Researcher: The target is VapC9, a PIN-like domain protein from Archaea. Which part does the antibody Fv recognize?

Modeller: A helical surface where lysines and arginines surround exposed hydrophobic side chains. The structures here are models, so every effect on binding is a prediction, not a measurement.

Researcher: The target sequence is: MKKKKVILDTNFLLIPGQFKIDIFTQIENLVKEPIVLCIINKSIKELNQLAVVGKEKDRFAAKLALVLIRQKNLKTLNSFATKRSVDDIIVRKADNNTYVATQDKALRKRLREKKAKIIGMRQKKYLVII

The starting Fv, numbered sequentially along each chain, is: VH: QVQLQQSGAELARPGASVKLSCKATGYTFTDYFIQWVKQRPGQGMEWIGAIVPEKGATRYTQKFKGKATLTADKSSSTAFMQLRSLASEDSAVYYCARGSLYDLFEFAYYWGQGTTLTVSS VL: QAVVTQESALTTSPGETVTLTCRSSTGAVTDLHFANWVQEKPDHLFTGLIGGTNNRLPGVPARFSGSLIGDKAALTITGAQTEDEAIYFCALLYDGVWVFGGGTKLTVL

Predicted complex (target, then binder):
């Protein structure tokens, strides 16, 4: 049986540091099927920039995200279109076997057109499938 | 193949300003940030700050705010550091070093050869 | 401001294993400090060895390894060679700012 992809956008990976939430455990409990956690390679670039030149709160959250990517063995999805935004890359990779973890309303609208499932955070505390 | 070529030695008077350069070759300049380090004999190394050339965003150690200004010119693949209001304690060797934007956990693998600045009264 | 402390000097012999350490004044060194190790050879020749605690950078000999030992970051040279005689700096990341240790002069006799 093929595993479902869960693609986390850059801002979703900041949640553990910003709100002290274990998003990985919550995603595993929320999605009742085999999954692989994924990140776009360009999101790693965004996190590295935030860890050095970002605002104070974002610097810590970005550092924690980089550590968690290694510790949780997130699969890096490479993109040939290096000039596209992370959001554009995510939409291109999304299908009906894909979950996308994002708080971005504009990205969510585009993902519904691709029949992808969406994971969001409510009340700065818990994750839901939307 | 990656090379960071720094500008030549500088001799300056107290109160003057100097602009040091770091020309990058052998890689895509905007995919990496450039960091600057100060080394005085017997006093170890101090991180001055970093610049992300793509957008010009910078970060400085507090000691160097107001002393150092980092810029980058994407068209020439060159990073610059201006030091103002020079004093004797600014006499040092200054290095640029490249940090990755795509690799996790890489700080500075490639270094320039250093630029010696002497500030004399 | 944080202070990063290293041994000032260590002596070893060819073939021996030596460990250099890197201590933070703010508490235990963790993966969140992204410990880096840099080698300075004579005439200001700097090269990175280890990033992010234990990630050996490209082309660095396998005898160099990084780790966390107790509350410190560590650089271990397994089977030291005469060309390893150098000054070794660690750097730790604090809130977007890197802080260097004072460097360890390694002598290989």
């Amino acid at each position: 049986m093929k595993k479902k992809k869960v693609i986390l956008d850059t801002n979703f990976l900041l949640i553990p540091g910003q709100f002290k939430i274990d998003i990985f455990t919550q995603i595993e409990n929320l999605v009742k099927e085999p999954i692989v956690l994924c990140i776009i390679n360009k999101s790693i670039k965004e996190l590295n920039q935030l860890a050095v030149v970002g605002k104070e709160k974002d610097r810590f959250a970005a550092k924690l995200a980089l550590v968690l990517i290694r510790q949780k063995n997130l699969k890096t999805l490479n993109s040939f279109a290096t000039k596209r935004s992370v959001d554009d890359i995510i939409v291109r990779k999304a299908d009906n076997n894909t979950y996308v973890a994002t708080q971005d309303k504009a990205l969510r609208k585009r993902l519904r057109e691709k029949k992808a499932k969406i994971i969001g955070m409510r009340q700065k505390k818990y994750l839901v499938i939307i | 193949q990656v090379q960071l070529q720094q500008s030549g030695a500088e001799l300056a008077r107290p109160g003057a300003s100097v602009k040091l350069s770091c020309k990058a070759t052998g890689y895509t300049f905007t995919d990496y940030f450039i960091q600057w380090v100060k080394q005085r004999p017997g006093q170890g190394m101090e991180w001055i700050g970093a610049i992300v050339p793509e957008k010009g965003a910078t970060r400085y150690t507090q000691k160097f705010k107001g002393k150092a200004t980092l810029t980058a010119d994407k068209s020439s693949s060159t990073a610059f550091m201006q030091l103002r209001s020079l004093a004797s304690e600014d006499s040092a060797v200054y290095y640029c070093a490249r940090g990755s934007l795509y690799d996790l956990f890489e700080f500075a693998y490639y270094w320039g050869q250093g630029t010696t600045l002497t500030v004399s009264s | 401001q944080a202070v990063v402390t290293q041994e000032s000097a260590l002596t070893t012999s060819p073939g021996e294993t030596v460990t250099l350490t890197c201590r933070s004044s703010t508490g235990a060194v963790t993966d969140l400090h992204f410990a880096n190790w840099v080698q300075e050879k004579p005439d200001h020749l700097f090269t990175g060895l280890i990033g992010g605690t234990n990630n050996r950078l490209p082309g660095v000999p396998a005898r160099f390894s990084g780790s966390l030992i107790g509350d410190k970051a560590a650089l271990t040279i397994t089977g030291a060679q005469t060309e390893d005689e150098a000054i070794y700096f660690c750097a730790l990341l604090y809130d977007g700012v890197w802080v260097f240790g004072g460097g360890t002069k390694l002598t290989v006799l």

What happens with heavy-chain S100D/Y102F in CDR-H3 and light-chain L93I in CDR-L3?

Modeller: Predicted affinity falls. Phe102 rests on target Asn41 and Lys45 as tyrosine did, and Asp100, like serine, only grazes Asn48. Ile93 largely loses leucine's contact with target Lys63, perhaps because it branches closer to the backbone. The starting design stays.

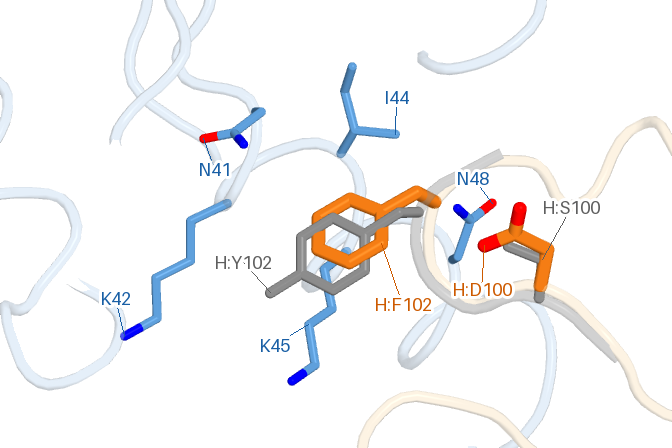
Heavy-chain S100D/Y102F near target Asn41, Lys45 and Asn48, with old side chains gray, new ones orange and target residues blue. Throughout, dashed lines are the polar contacts of just the one model drawn; the text goes by what most predictions agree on, which may be fewer bonds.

Researcher: And light-chain L32H/G52N/L93D, across all three light-chain loops?

Modeller: This mutant is predicted to weaken binding. Leu32 lies against target Phe60, Lys63, Leu64 and Val67, whereas histidine keeps only Val67. Asn52 loses glycine's backbone hydrogen bond to target Arg70. Asp93 gains a salt bridge to Lys63, which apparently cannot make up for those losses.

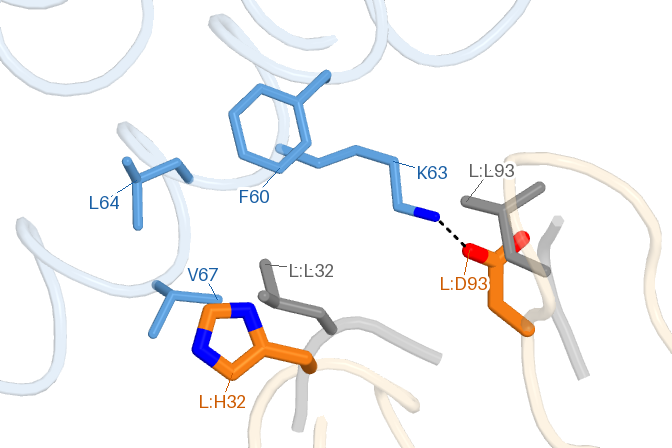
Light-chain L32H/L93D beside target Phe60, Lys63, Leu64 and Val67.

Researcher: What about heavy-chain L104P with light-chain N55T/V97I?

Modeller: Computed binding goes up, making this the best design so far. Thr55 in CDR-L2 adds a hydrogen bond to target Arg70. Pro104 gives up leucine's contacts with target Ile44 and Leu66 in this model, though its ring may stiffen CDR-H3. Position 97 in CDR-L3 stays clear of the target. No mutation can be credited separately.

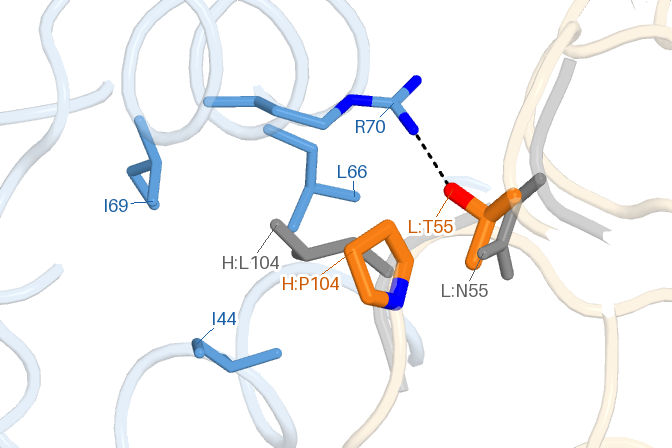
Heavy-chain L104P and light-chain N55T with target Ile44, Leu66 and Arg70.

Researcher: Building on that, how does heavy-chain F33Y/Y102W with light-chain Y94N fare?

Modeller: It is inferior by the score. In CDR-H1, Tyr33 keeps phenylalanine's contact with target Val52 but loses Asn48. The larger Trp102 adds target Lys42 to its neighbors, so a wider reach does not ensure improvement. Position 94 makes no steady contact either way, but adjacent light-chain Asp95 loses its backbone hydrogen bond to target Arg59.

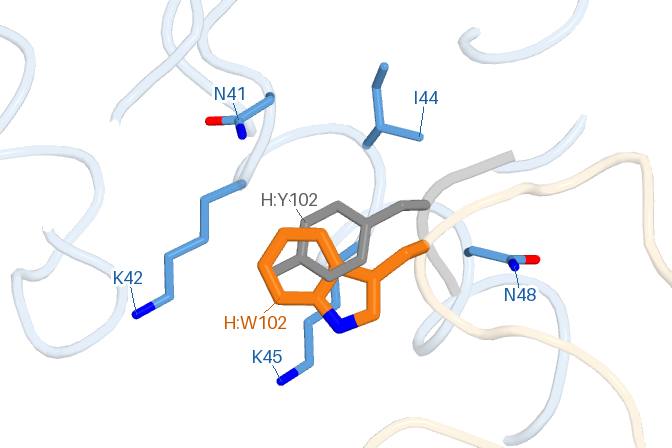
Heavy-chain Y102W near target Asn41, Lys42 and Lys45.

Researcher: What do heavy-chain D31E and light-chain G52Q/L93G do?

Modeller: Predicted affinity falls sharply. In CDR-H1, Glu31 loses aspartate's salt bridge to target Lys45 despite having the same charge. Gly93 has no side chain to lay against target Lys63. These losses plausibly outweigh the hydrogen bond that Gln52 adds to target Arg70.

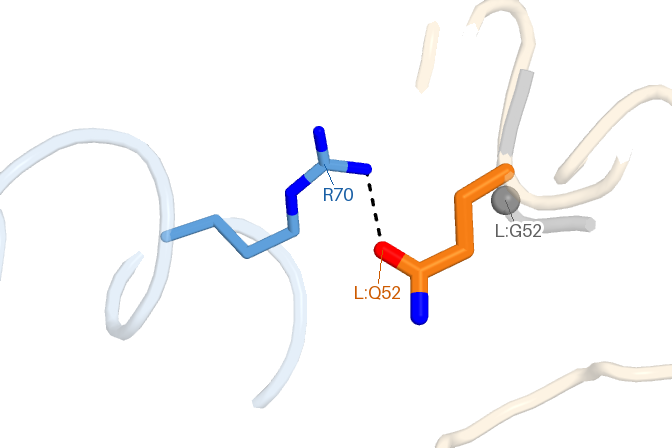
Light-chain G52Q beside target Arg70.

Researcher: And heavy-chain D103E alone, in CDR-H3?

Modeller: That is predicted to be harmful. Aspartate only brushes target Asn48, while the glutamate version makes a backbone hydrogen bond there. However, light-chain Leu32 slips off target Phe60 and Leu64, suggesting that the longer side chain shifts the fit elsewhere.

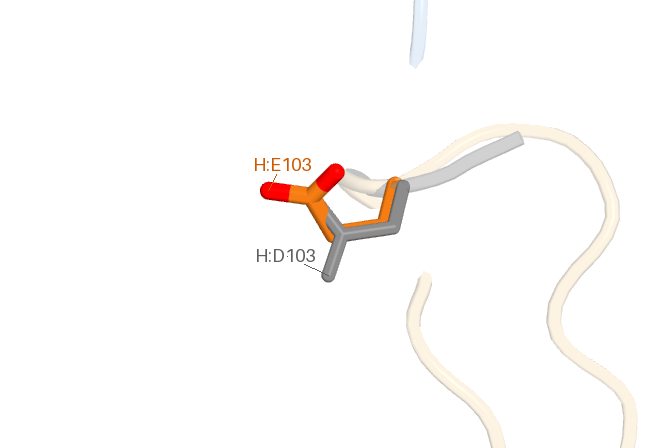
Heavy-chain D103E, with no target residue close enough to be drawn.

Researcher: How about heavy-chain A108G with light-chain T55N/L57M?

Modeller: Computed binding goes down steeply, and the contacts do not explain why. The restored Asn55 hydrogen-bonds to target Arg70 here, as threonine does. Positions 108 in CDR-H3 and 57 in CDR-L2 stay off the target before and after. Glycine might loosen CDR-H3, but that is conjecture.

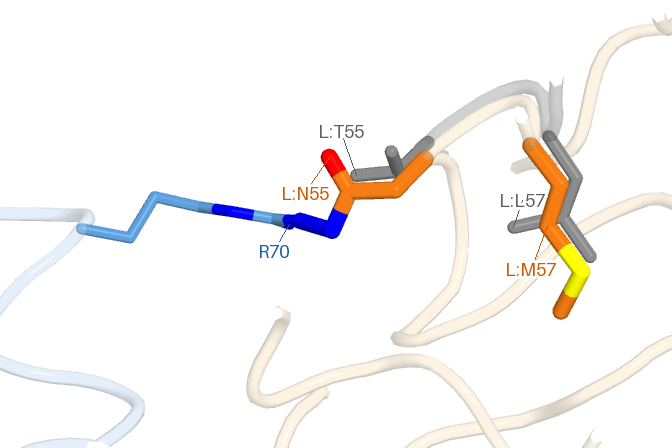
Light-chain T55N/L57M, shown with target Arg70.

Researcher: What does heavy-chain G99R do, at the start of CDR-H3?

Modeller: It is predicted to strengthen binding and becomes the best design so far. Glycine makes no steady contact, whereas arginine reaches target Asn48 with a hydrogen bond. Heavy-chain Leu101 and Phe105 also pick up target Gln49 and Val67, respectively, although some other packing is lost. A long donor seems to suit this neutral, polar spot, even on a lysine-rich target.

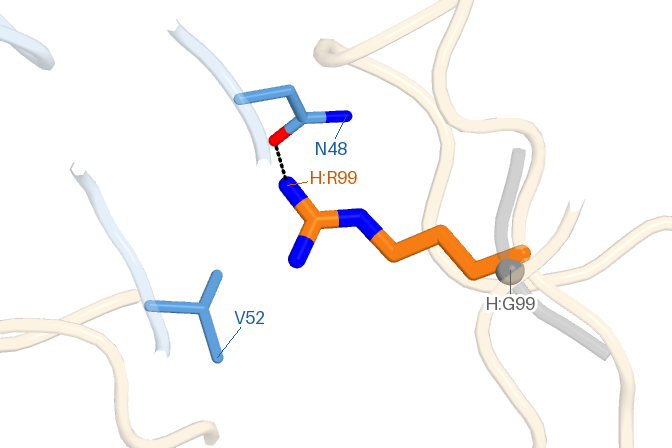
Heavy-chain G99R near target Asn48 and Val52.

Researcher: With Arg99 in place, what about heavy-chain L101F and light-chain G52S/G96D?

Modeller: The mutant is far inferior by the score. Phe101 keeps leucine's contacts with target Lys45, Asn48 and Gln49, and Ser52 still hydrogen-bonds to Arg70. Asp96 in CDR-L3 gains a salt bridge to target Arg59. But heavy-chain Asp31 and Glu54 both lose their salt bridges to Lys45, possibly because the bulkier ring disturbs that lysine.

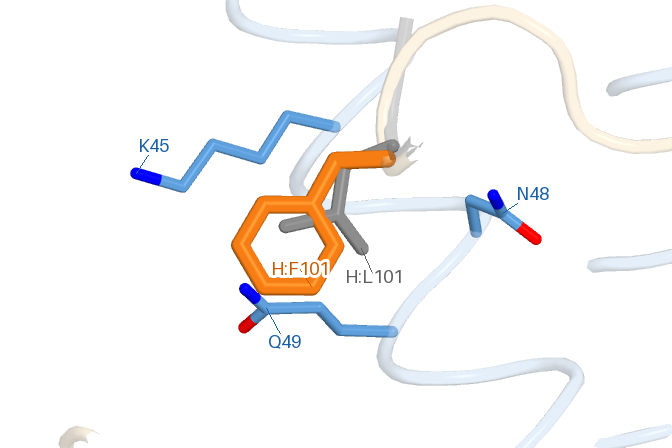
Heavy-chain L101F against target Lys45, Asn48 and Gln49.

Researcher: And heavy-chain L101K by itself?

Modeller: It is predicted to weaken binding greatly. The backbone hydrogen bond to target Asn48 survives, but the contact with Gln49 goes, and the new positive charge sits close to target Lys45. Repulsion is a likely cause, since leucine covers that lysine without adding charge.

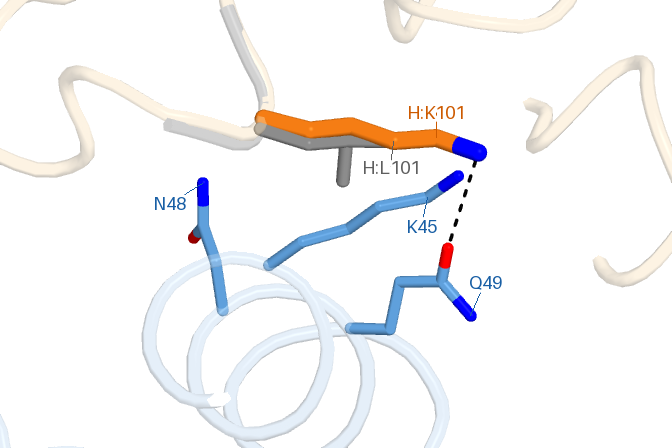
Heavy-chain L101K beside target Lys45, Asn48 and Gln49.

Researcher: What comes of heavy-chain P104K with light-chain D31Y/L93W?

Modeller: Predicted affinity falls a long way. In the best design so far, Pro104 now nestles against target Ile44, Asn48 and Leu66. Lysine keeps Ile44 and reaches Ile69, but brings a charge to a hydrophobic patch, and heavy-chain Phe105 loses Leu66. Trp93 gains packing on target Ala51 and Lys63, while Tyr31 in CDR-L1, like aspartate, only skims Val67 and Gln71.

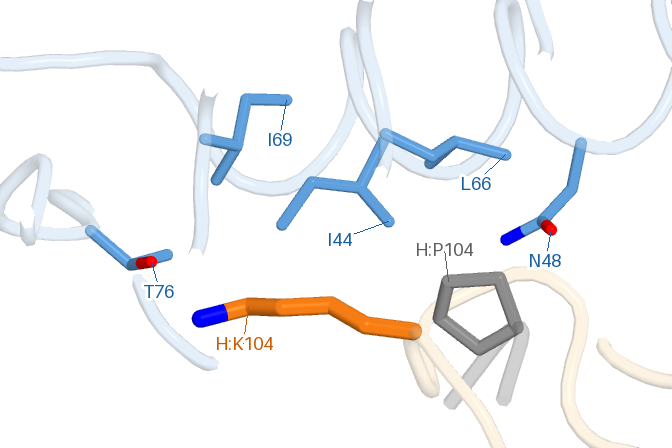
Heavy-chain P104K near target Ile44, Asn48, Leu66 and Ile69.

Researcher: How does heavy-chain Y102M/F105E with light-chain L32V compare?

Modeller: It is predicted to be very harmful. Phe105 in CDR-H3 covers target Leu66, Val67 and Arg70, whereas glutamate holds none of them. The shorter Val32 loses leucine's hold on target Lys63, Leu64 and Val67. Met102 trades target Asn41 for Ile44. Uncovering so much hydrophobic surface probably accounts for much of the drop.

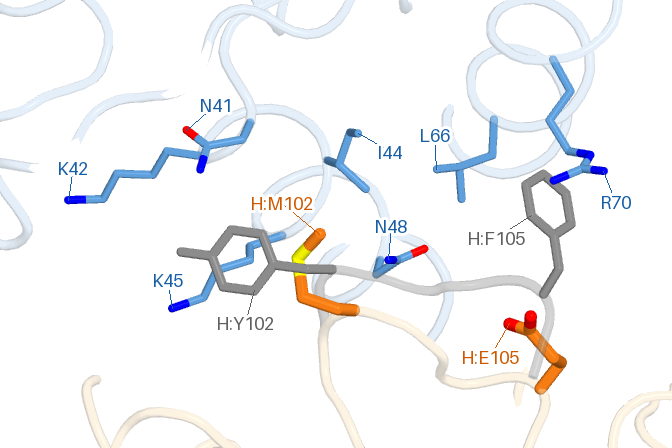
Heavy-chain Y102M/F105E with target Asn41, Ile44, Lys45, Leu66 and Arg70.

Researcher: And heavy-chain D31A/Y102W/P104L?

Modeller: Computed binding goes down substantially. Ala31 cannot form aspartate's salt bridge to target Lys45, and Trp102 again extends to Lys42. The restored Leu104 retains only Ile44 of proline's partners, and heavy-chain Ser100 loses its backbone hydrogen bond to target Asn48. That fits proline shaping the loop, without proving it.

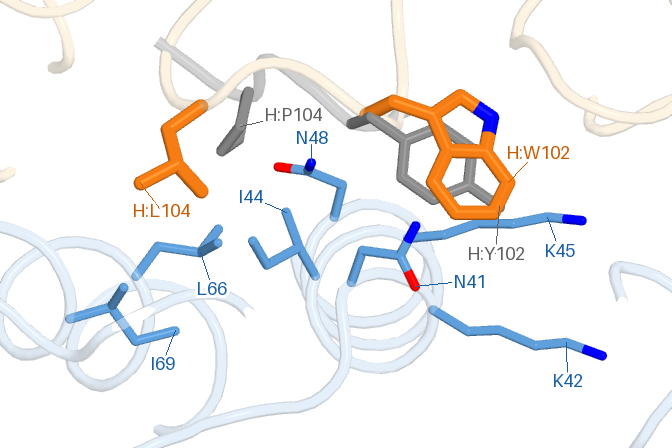
Heavy-chain Y102W/P104L near target Lys42, Ile44, Lys45, Asn48 and Leu66.

Researcher: What about heavy-chain V52P/R59Y in CDR-H2, together with S100T?

Modeller: This is far inferior by the score, and its placement is too uncertain to describe new contacts. Beforehand, heavy-chain Val52 rests on target Gln49 and Val53, heavy-chain Arg59 hydrogen-bonds to the backbone of target Val52, and Ser100 bonds to Asn48. Proline could distort CDR-H2, but the cause is unresolved.

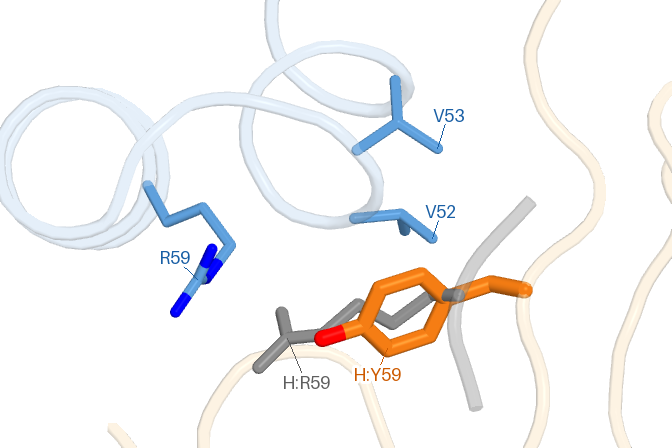
Heavy-chain R59Y with target Val52, Val53 and Arg59.

Researcher: What is the effect of heavy-chain F107P with light-chain D31E/L57Y?

Modeller: Predicted affinity rises, and this becomes the best design so far. Light-chain Asp31 hardly reaches the target, but the longer glutamate lies on Val67 and forms a salt bridge with Arg70. Positions 107 in CDR-H3 and 57 make no steady contact before or after, though they could contribute indirectly. Heavy-chain Asp31 loses its bridge to target Lys45, so that pairing appears dispensable here.

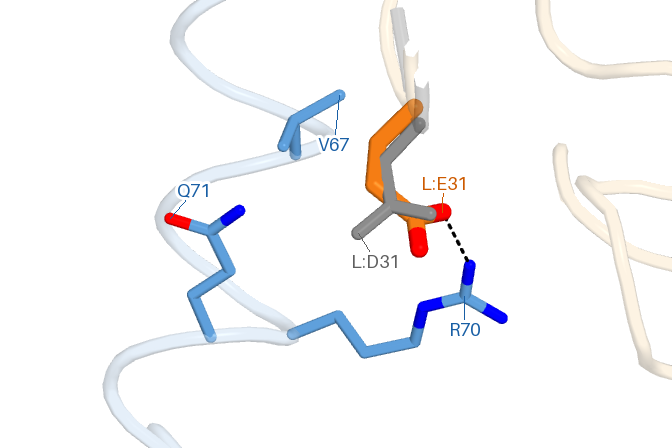
Light-chain D31E beside target Val67, Arg70 and Gln71.

Researcher: From there, how does heavy-chain D103N/P104Q/F105A do?

Modeller: It is predicted to weaken binding markedly. Asn103, like aspartate, only grazes target Asn48. Gln104 keeps Leu66 but exchanges Ile44 for Asn48, and Ala105 still touches Arg70, with much less surface than phenylalanine. Heavy-chain Ser100 loses its backbone bond to Asn48, suggesting a changed loop shape.

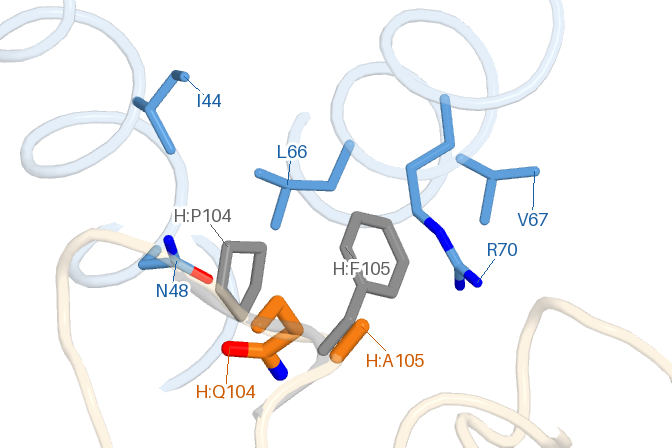
Heavy-chain P104Q/F105A near target Ile44, Asn48, Leu66 and Arg70.

Researcher: Which design is best overall?

Modeller: The one carrying heavy-chain G99R/L104P/F107P and light-chain D31E/N55T/L57Y/V97I. It is far superior to the start by the score, and its interface is confidently modeled. Its sequence is: VH: QVQLQQSGAELARPGASVKLSCKATGYTFTDYFIQWVKQRPGQGMEWIGAIVPEKGATRYTQKFKGKATLTADKSSSTAFMQLRSLASEDSAVYYCARRSLYDPFEPAYYWGQGTTLTVSS VL: QAVVTQESALTTSPGETVTLTCRSSTGAVTELHFANWVQEKPDHLFTGLIGGTNTRYPGVPARFSGSLIGDKAALTITGAQTEDEAIYFCALLYDGIWVFGGGTKLTVL

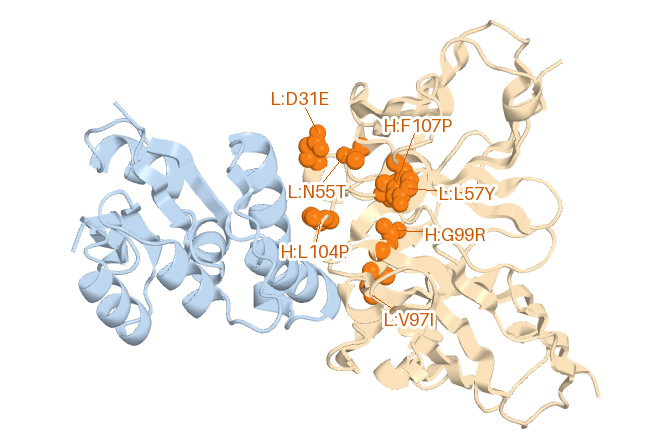
The final complex, with the target pale blue, the binder pale orange and side chains that differ from the start as orange spheres.

Researcher: So what does this target want from a binder?

Modeller: The predictions favor hydrophobic cover with well-placed polar partners. On the heavy chain, that means Leu101 and Tyr102 over target Lys45 with Glu54 pairing its charge, Phe33 and Val52 against the target's two adjacent valines, Pro104 on Ile44 and Leu66, and Phe105 on Arg70. Heavy-chain Arg99 is favored on its own, although its bond to target Asn48 does not persist in the final model, where the loop's backbone serves that residue.

On the light chain, they favor Leu32 across target Phe60, Lys63, Leu64 and Val67, Leu93 on Lys63, and Asp95 paired with Arg59. Target Arg70 is met by acidic Glu31, polar Asn54 and Thr55, and the backbone of Gly52.

They disfavor lysine at heavy-chain 101 and glutamate at heavy-chain 103. Less certainly, since those mutations come in groups, they disfavor replacing Pro104, shrinking the hydrophobic anchors, or adding a salt bridge at the expense of existing contacts.